# Nanobody mutations at a helical site on a bacterial RNA helicase

A glutamate projects from a helix of the target, a bacterial RNA helicase, and takes hydrogen bonds from four consecutive residues of the starting nanobody.

Target sequence, possibly a single domain of the protein: MKPNDVAAWMLALIEREGCLYQDDVVDYLVKQDAEELLRENADGNLVVGTQVLTAFRKLTESDVVWVKPDRYWRFRVAEDEPGREARG

Starting nanobody sequence: QVQLVESGGGMVQPGGSLRLSCAASGFTISDYLMSWVRRAPGKGPEWVSYISRRLGKTLYADSVKGRFTISRDNAKNTLYLQMNSLKPEDTALYYCARLNLYIPLQGYWGQGTQVTVSS

This is the structural model for those sequences.
């Protein structure tokens, strides 16, 4: 399983469900025995790895935002601040 | 009943072009993540390209980027793969696929269309 495969899957889920939590991507990658696509953050928790995030950002450009407090992705709305992150 | 039928394969010299088609029935192609997958002799499946349902965003394997173009015609319910600058390593059986997002590794596949690139 390669970063582009995961990025395509992530976008498809957002397109279908409206949002996608990072924990669900992590769980999926663990179940697919693709832990090489994960990394540990400073707190020791598993998160989506840099290669997947880079592929996902190139794929989605400005159309998807990361909602940092709740740790999920969704499509941008008019009320969002510029950039790839949203506060809620 | 879901069905995917690939066509357009054949034999071509290096540097040549082919256009693969995938006629879909039993579902609307623009409602799903669609993909082209190839299986070369003695190798496992390689995901070649994706097209997302709503935004139509496209992704390509590094091995084909810049040479292959995925597209769809929603009026004909058909997926395409334009393959340019073909190389011998592109020789494979090419499948059209609709992925299941909730049950990993499940999906609908066609029978495949053979592409052979040789002198």
């Amino acid at each position: 399983m390669k970063p582009n495969d995961v990025a395509a899957w992530m976008l498809a889920l957002i397109e279908r469900e409206g949002c996608l939590y990072q924990d669900d991507v992590v769980d999926y990658l663990v179940k697919q025995d693709a832990e090489e696509l994960l990394r540990e953050n400073a707190d020791g928790n598993l998160v989506v790895g840099t290669q997947v995030l880079t592929a996902f950002r190139k794929l989605t450009e400005s159309d998807v935002v990361w909602v940092k407090p709740d740790r999920y992705w969704r499509f941008r709305v008019a009320e969002d601040e510029p950039g790839r992150e949203a506060r809620g | 009943q879901v069905q995917l039928v690939e066509s357009g394969g054949g034999m071509v010299q290096p540097g040549g072009s082919l256009r693969l088609s995938c006629a879909a029935s039993g579902f609307t192609i623009s409602d799903y993540l669609m993909s082209w997958v190839r299986r070369a002799p003695g190798k496992g499946p390689e995901w070649v390209s994706y097209i997302s349902r709503r935004l139509g965003k496209t992704l390509y394997a590094d091995s084909v980027k810049g040479r292959f173009t995925i597209s769809r015609d929603n009026a004909k319910n058909t997926l395409y793969l334009q393959m340019n600058s073909l190389k011998p390593e592109d020789t494979a059986l090419y499948y059209c696929a609709r992925l299941n997002l909730y049950i990993p590794l499940q999906g609908y596949w066609g029978q495949g269309t053979q592409v052979t690139v040789s002198s």

All structures and binding effects described here are computed, not measured. Numbering is sequential along each chain and follows no antibody scheme.

The glutamate is target E15, and its partners are S52, R53, R54 and L55 in the binder's CDR2. Along the same helix, binder Y50 meets target D5 and A8, while CDR3 reaches target W9, L13 and R16. Each design is made from and compared with the baseline, the best design so far, which is initially the starting nanobody.

## Y50F

The CDR2 mutation Y50F gives weaker predicted binding and is dropped. Binder Y50 rests against target D5 and A8 and hydrogen-bonds to D5. Phenylalanine keeps the ring but lacks the hydroxyl, which suggests that the bond to the aspartate matters. The design has no reliable bound model in which to check this.

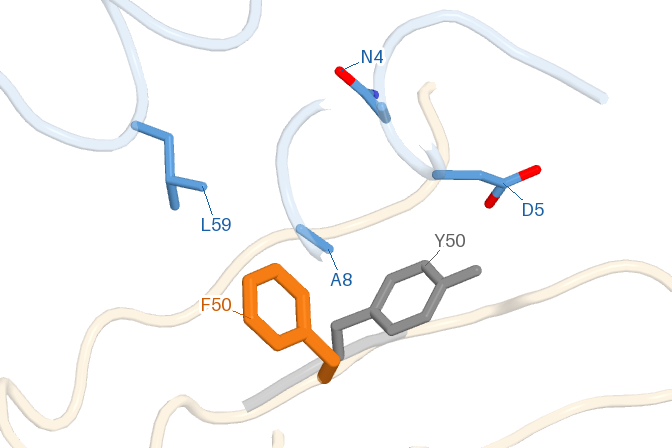
Y50F near target N4, D5, A8 and L59, with the old side chain in gray, the new one in orange and target residues in blue. These views use one predicted model apiece and draw its polar contacts as dashes; the description keeps to bonds found in a majority of the models.

## L55N

L55N, also in CDR2, is inferior by the score, so leucine stays. Its side chain lies against target D63 and F75, and its backbone bonds to E15. A polar amide is plausibly a poorer partner for the F75 ring, although the asparagine's own contacts cannot be assigned with confidence.

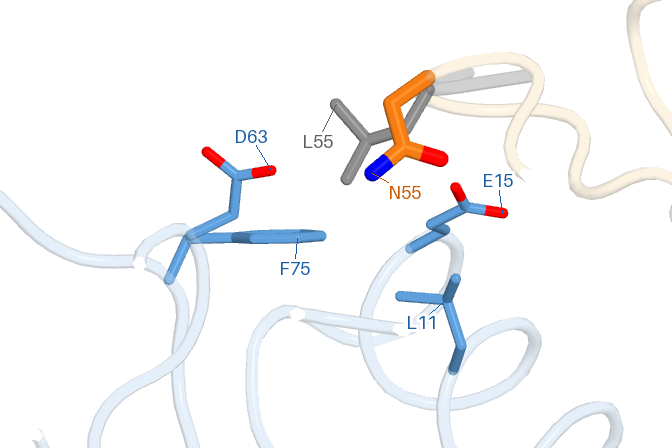
L55N laid onto the earlier design's pose, with target L11, E15, D63 and F75.

## Y102Q

With Y102Q in CDR3, predicted binding is essentially unchanged, and the baseline stands. The tyrosine contacts target L13 and R16 and hydrogen-bonds to E17, whereas glutamine only grazes R16. Binder P104 also loses its contact with target Q32. These interactions apparently contribute little net stability.

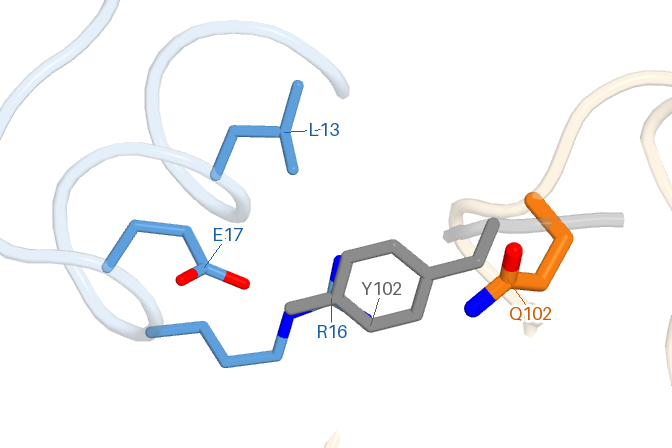
Y102Q beside target L13, R16 and E17.

## K57A

The CDR2 mutation K57A is about level with the baseline by the score and is not adopted. Lysine lies along target L11 and L59 and forms salt bridges with E61 and D63. Alanine keeps only the contact with target L59, while binder L55 gains target L11 and binder P104 loses target Q32. Exposed salt bridges often yield little because water competes for the charges, and the new L55 contact may also compensate.

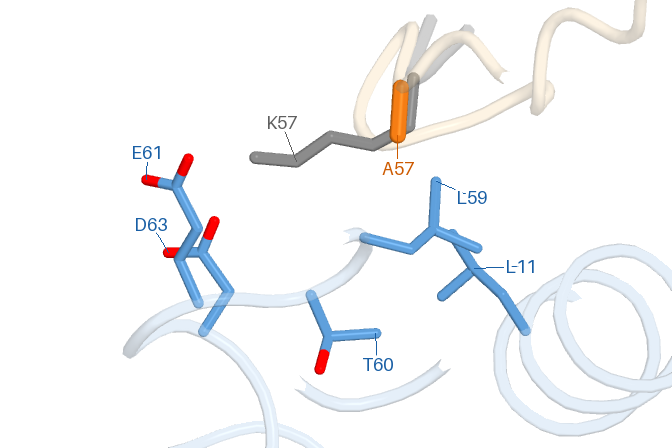
K57A with target L11, L59, T60, E61 and D63.

## L59D, L101T and Y102M

Together, binder mutations L59D, L101T and Y102M are predicted to destabilize the complex greatly, and none is kept. In the baseline, binder L59 touches target N4, A8 and L59, binder L101 covers target W9, A12 and L13, and binder Y102 adjoins that patch. Making both leucines polar may remove useful hydrophobic burial, but no dependable pose emerges and the three effects cannot be separated.

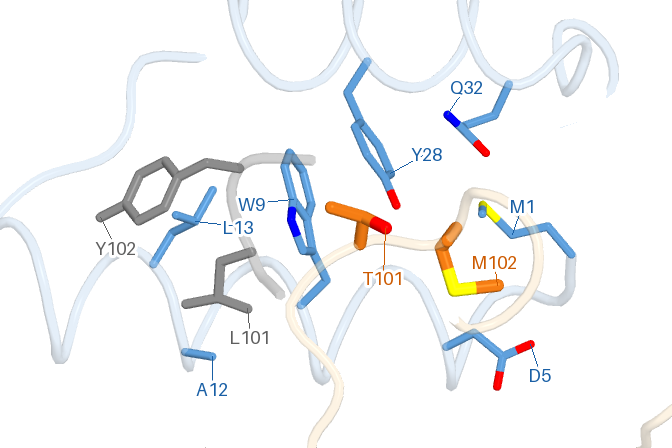
Y102M and L101T laid onto the earlier design's pose, with target M1, D5, W9, A12, L13, Y28 and Q32.

## T58D

Predicted binding is far weaker with T58D in CDR2, and threonine is retained. It only brushes target L59, and the mutant cannot be placed reliably, so the contacts do not explain the loss. An effect of the added charge or of altered local conformation is possible.

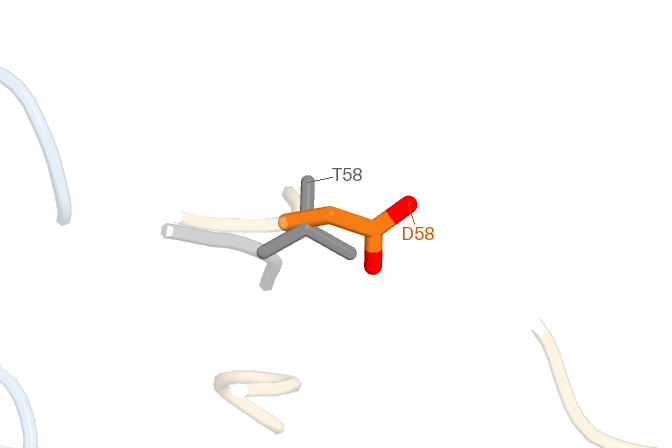
T58D laid onto the earlier design's pose, with no target residue close enough to be drawn.

## Y50F, L55V and L101K

The design combining Y50F, L55V and L101K is far inferior by the score and is set aside. Its binding mode is uncertain. The mutations remove the hydroxyl facing target D5, shorten the side chain beside target F75, and put a charge where leucine meets target W9, A12 and L13. Y50F is unfavorable alone, but the shares of the other two are unknown.

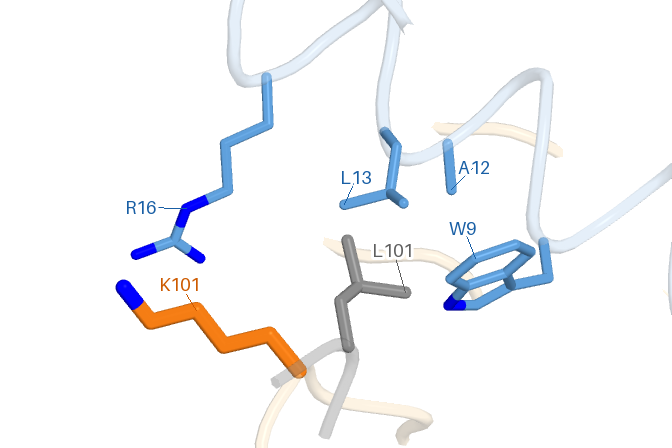
L101K laid onto the earlier design's pose, with target W9, A12, L13 and R16.

## L55Y, L59Q and L105S

Introducing L55Y, L59Q and L105S into the binder makes predicted binding much weaker, leaving the baseline unchanged. Tyrosine may be too bulky beside target D63 and F75, and glutamine may suit target A8 and L59 less well than leucine does. Binder L105 has no consistent target contact to lose. Without a trustworthy pose or separate tests, these explanations remain tentative.

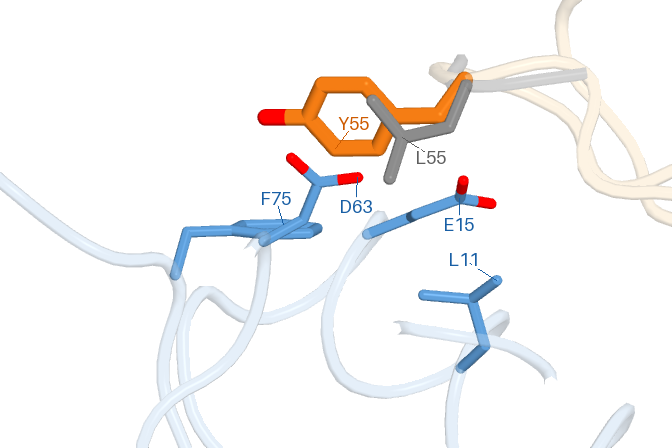
L55Y laid onto the earlier design's pose, with target L11, E15, D63 and F75.

## R53F

R53F in CDR2 is predicted to stabilize the complex greatly, and this design becomes the baseline. Arginine engages only target E15, whereas phenylalanine spreads across A12, E15 and R16 and keeps the bond from its own backbone to E15. The hydrogen bond to the E15 backbone passes to binder R54, and the backbone of binder D31 gains one to target R16. The ring probably benefits from covering the nonpolar parts of this helix face, and it removes a positive charge near target R16.

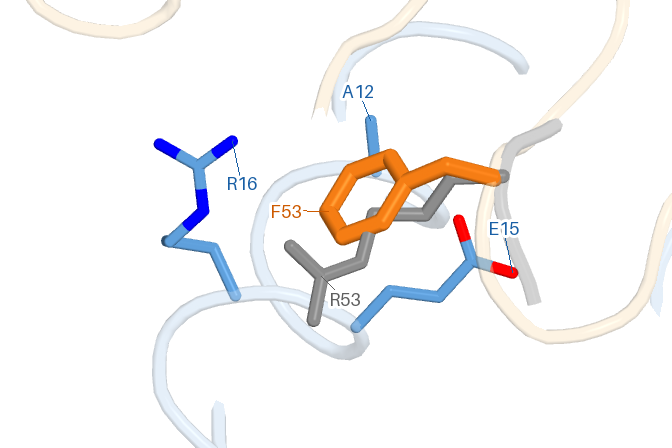
R53F with target A12, E15 and R16.

## L55R

On the baseline carrying F53, L55R weakens predicted binding and is not retained. Arginine preserves the backbone bond to target E15 and the contact with F75, but loses D63 and forms no salt bridge with it. Binder K57 also parts from target L59. As with L55N, the position seems to prefer leucine to a polar side chain, despite the nearby acid.

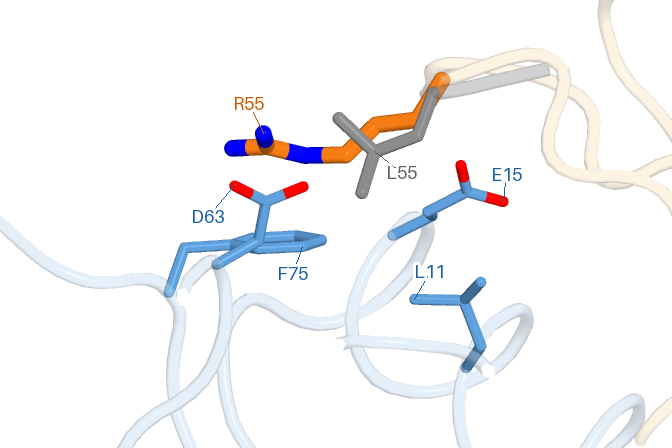
L55R among target L11, E15, D63 and F75.

## L33W, F53N and L101D

The combination of L33W, F53N and L101D is far inferior to the baseline by the score and is discarded. No bound arrangement is predicted with confidence. Tryptophan may crowd target A8 and A12, where L33 of the binder's CDR1 sits. Asparagine gives up the ring over target A12, E15 and R16, and aspartate brings charge to the hydrophobic patch around target W9. Any of these could contribute.

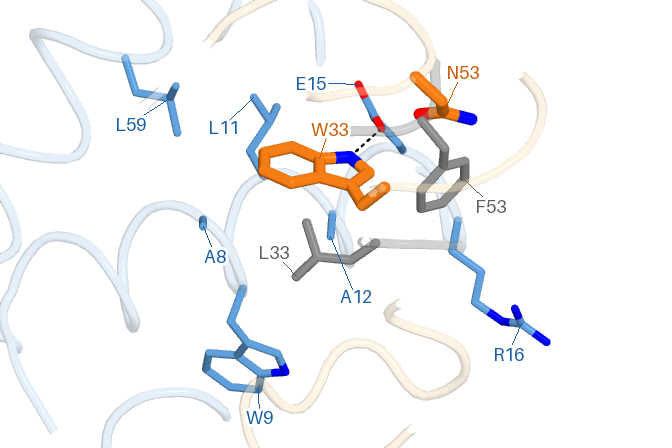
L33W and F53N with target A8, W9, L11, A12, E15, R16 and L59.

## K57N

K57N is predicted to destabilize the complex, so lysine remains. Asparagine still touches target L11 and L59, but exchanges the salt bridge with D63 for a hydrogen bond to the backbone of target L59. Because alanine is tolerated on the earlier baseline, loss of charge alone is an unlikely explanation. Partly burying an amide beside two leucines may cost more than the new bond returns.

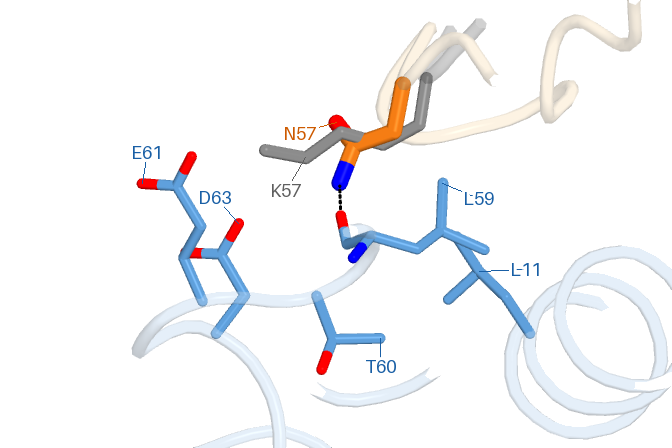
K57N beside target L11, L59, T60, E61 and D63.

## Y50R

Y50R makes predicted binding far weaker and is rejected. Arginine could in principle pair with target D5, but the design yields no credible pose. Taken with Y50F, this suggests that the site needs both features of tyrosine: a ring against target D5 and A8, and a hydroxyl positioned for D5.

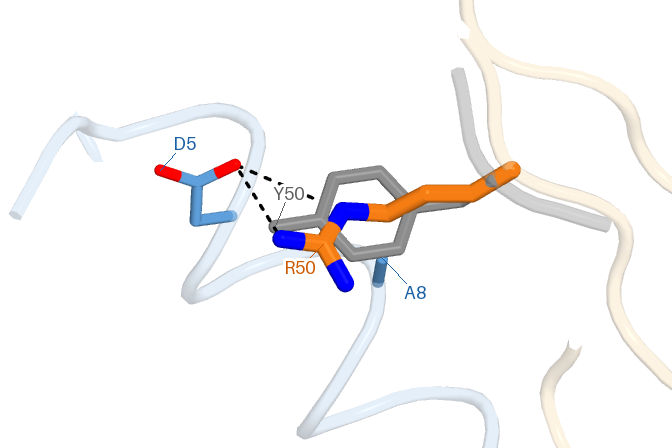
Y50R with target D5 and A8.

## R54I

The CDR2 mutation R54I is superior by the score and joins R53F in the baseline. Isoleucine keeps the contact with target E15 and the bond from its own backbone to that residue, but gives up arginine's hydrogen bond to the E15 backbone. No new contact accounts for the gain. A branched, less flexible side chain may help hold the loop in its binding shape.

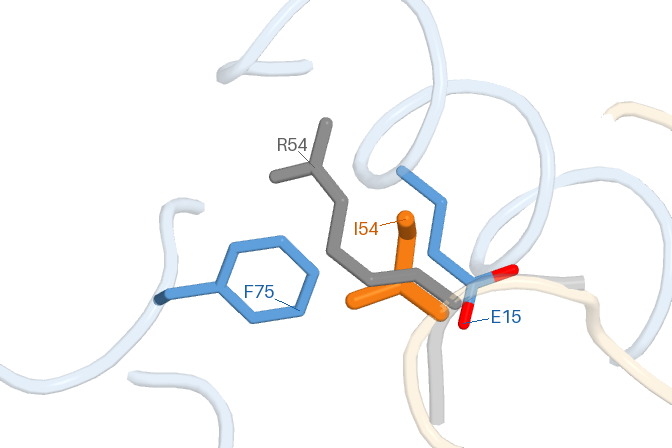
R54I near target E15 and F75.

## G56N, Y102E and P104L

Predicted binding is stronger with G56N, Y102E and P104L, and all three enter the baseline. Binder N56, like the glycine, only skims target E15. Binder E102 trades tyrosine's contacts with target L13 and E17 for a salt bridge with R16. Where proline touches target Q32, binder L104 settles against M1, D5, V6, W9 and Y28 and bonds to Y28 through its backbone.

Elsewhere, binder L105 gains contact with target D5, and binder D31 loses its bond to target R16. Broader hydrophobic burial and the new charge pair are both plausible contributors, but no design isolates either.

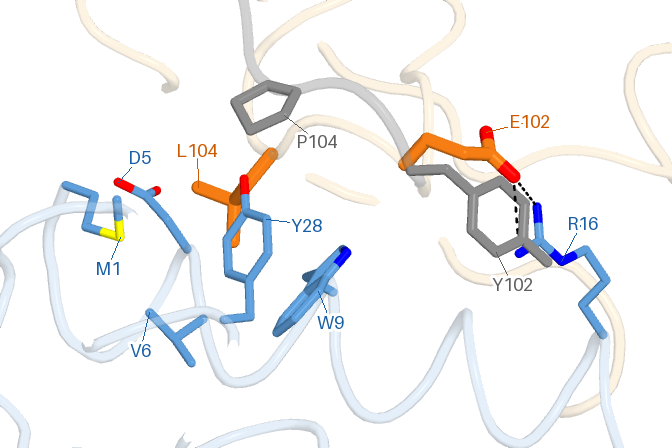
P104L and Y102E, with the old binder laid onto the new pose, beside target M1, D5, V6, W9, R16 and Y28.

## F53Y

F53Y is predicted to destabilize the complex severely, and phenylalanine is kept. Tyrosine maintains the interactions with target E15, but replaces close packing against A12 and R16 with hydrogen bonds to their backbone. Binder L104 also loses target M1. Accommodating the hydroxyl may displace the ring from the helix, a cost that the added bonds apparently do not repay.

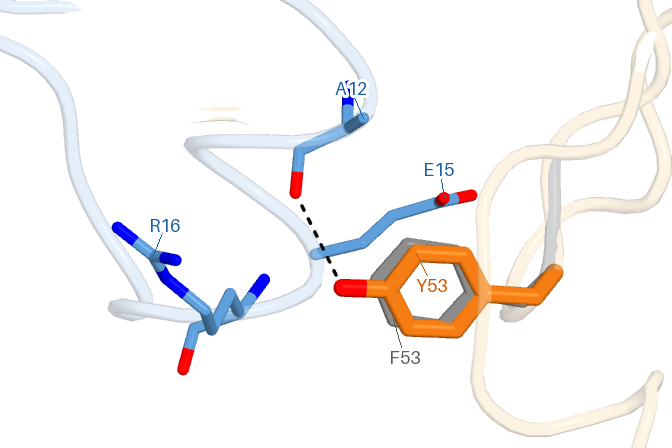
F53Y with target A12, E15 and R16.

## Final design and preferences of the site

The best design overall carries R53F, R54I, G56N, Y102E and P104L. It is far superior to the starting nanobody by the score, and its interface is predicted with confidence.

Final nanobody sequence: QVQLVESGGGMVQPGGSLRLSCAASGFTISDYLMSWVRRAPGKGPEWVSYISFILNKTLYADSVKGRFTISRDNAKNTLYLQMNSLKPEDTALYYCARLNLEILLQGYWGQGTQVTVSS

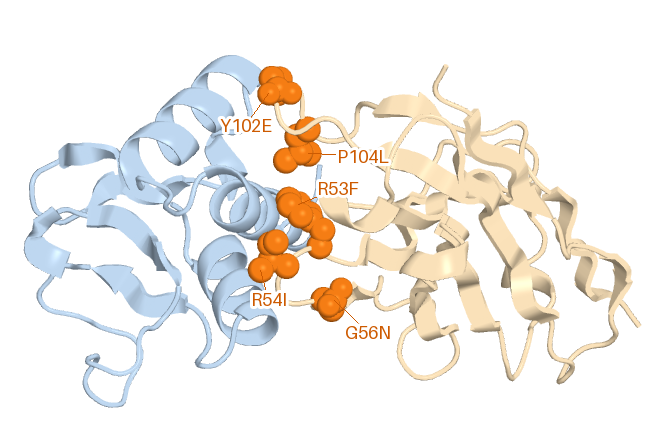
The whole final complex, with the target in pale blue, the binder in pale orange and side chains that differ from the start as orange spheres.

The predictions favor a binder that holds target E15 through S52 and the backbone of residues 53 to 55, with hydrophobic side chains on that backbone. Phenylalanine at 53 covers target A12, E15 and R16, while isoleucine at 54 and leucine at 55 both touch target F75 in the final model. Tyrosine at binder position 50 supplies a ring and a hydrogen bond at target D5.

In CDR3, the favored design places leucines at 101 and 104 against target W9 and its neighbors, and a glutamate at 102 opposite target R16. The evidence for these residues, as for leucine at binder position 59, comes from combined mutations. Alanine at binder position 57 and glutamine at 102 are tolerated on the starting design.

The predictions argue against phenylalanine or arginine at binder position 50, tyrosine at 53, asparagine or arginine at 55, asparagine at 57 and aspartate at 58. Less certainly, they also disfavor polar replacements at 59 and 101. Although target E15 and D63 are acidic, predicted binding is stronger with well-fitting nonpolar side chains than with arginine at each of binder positions 53, 54 and 55.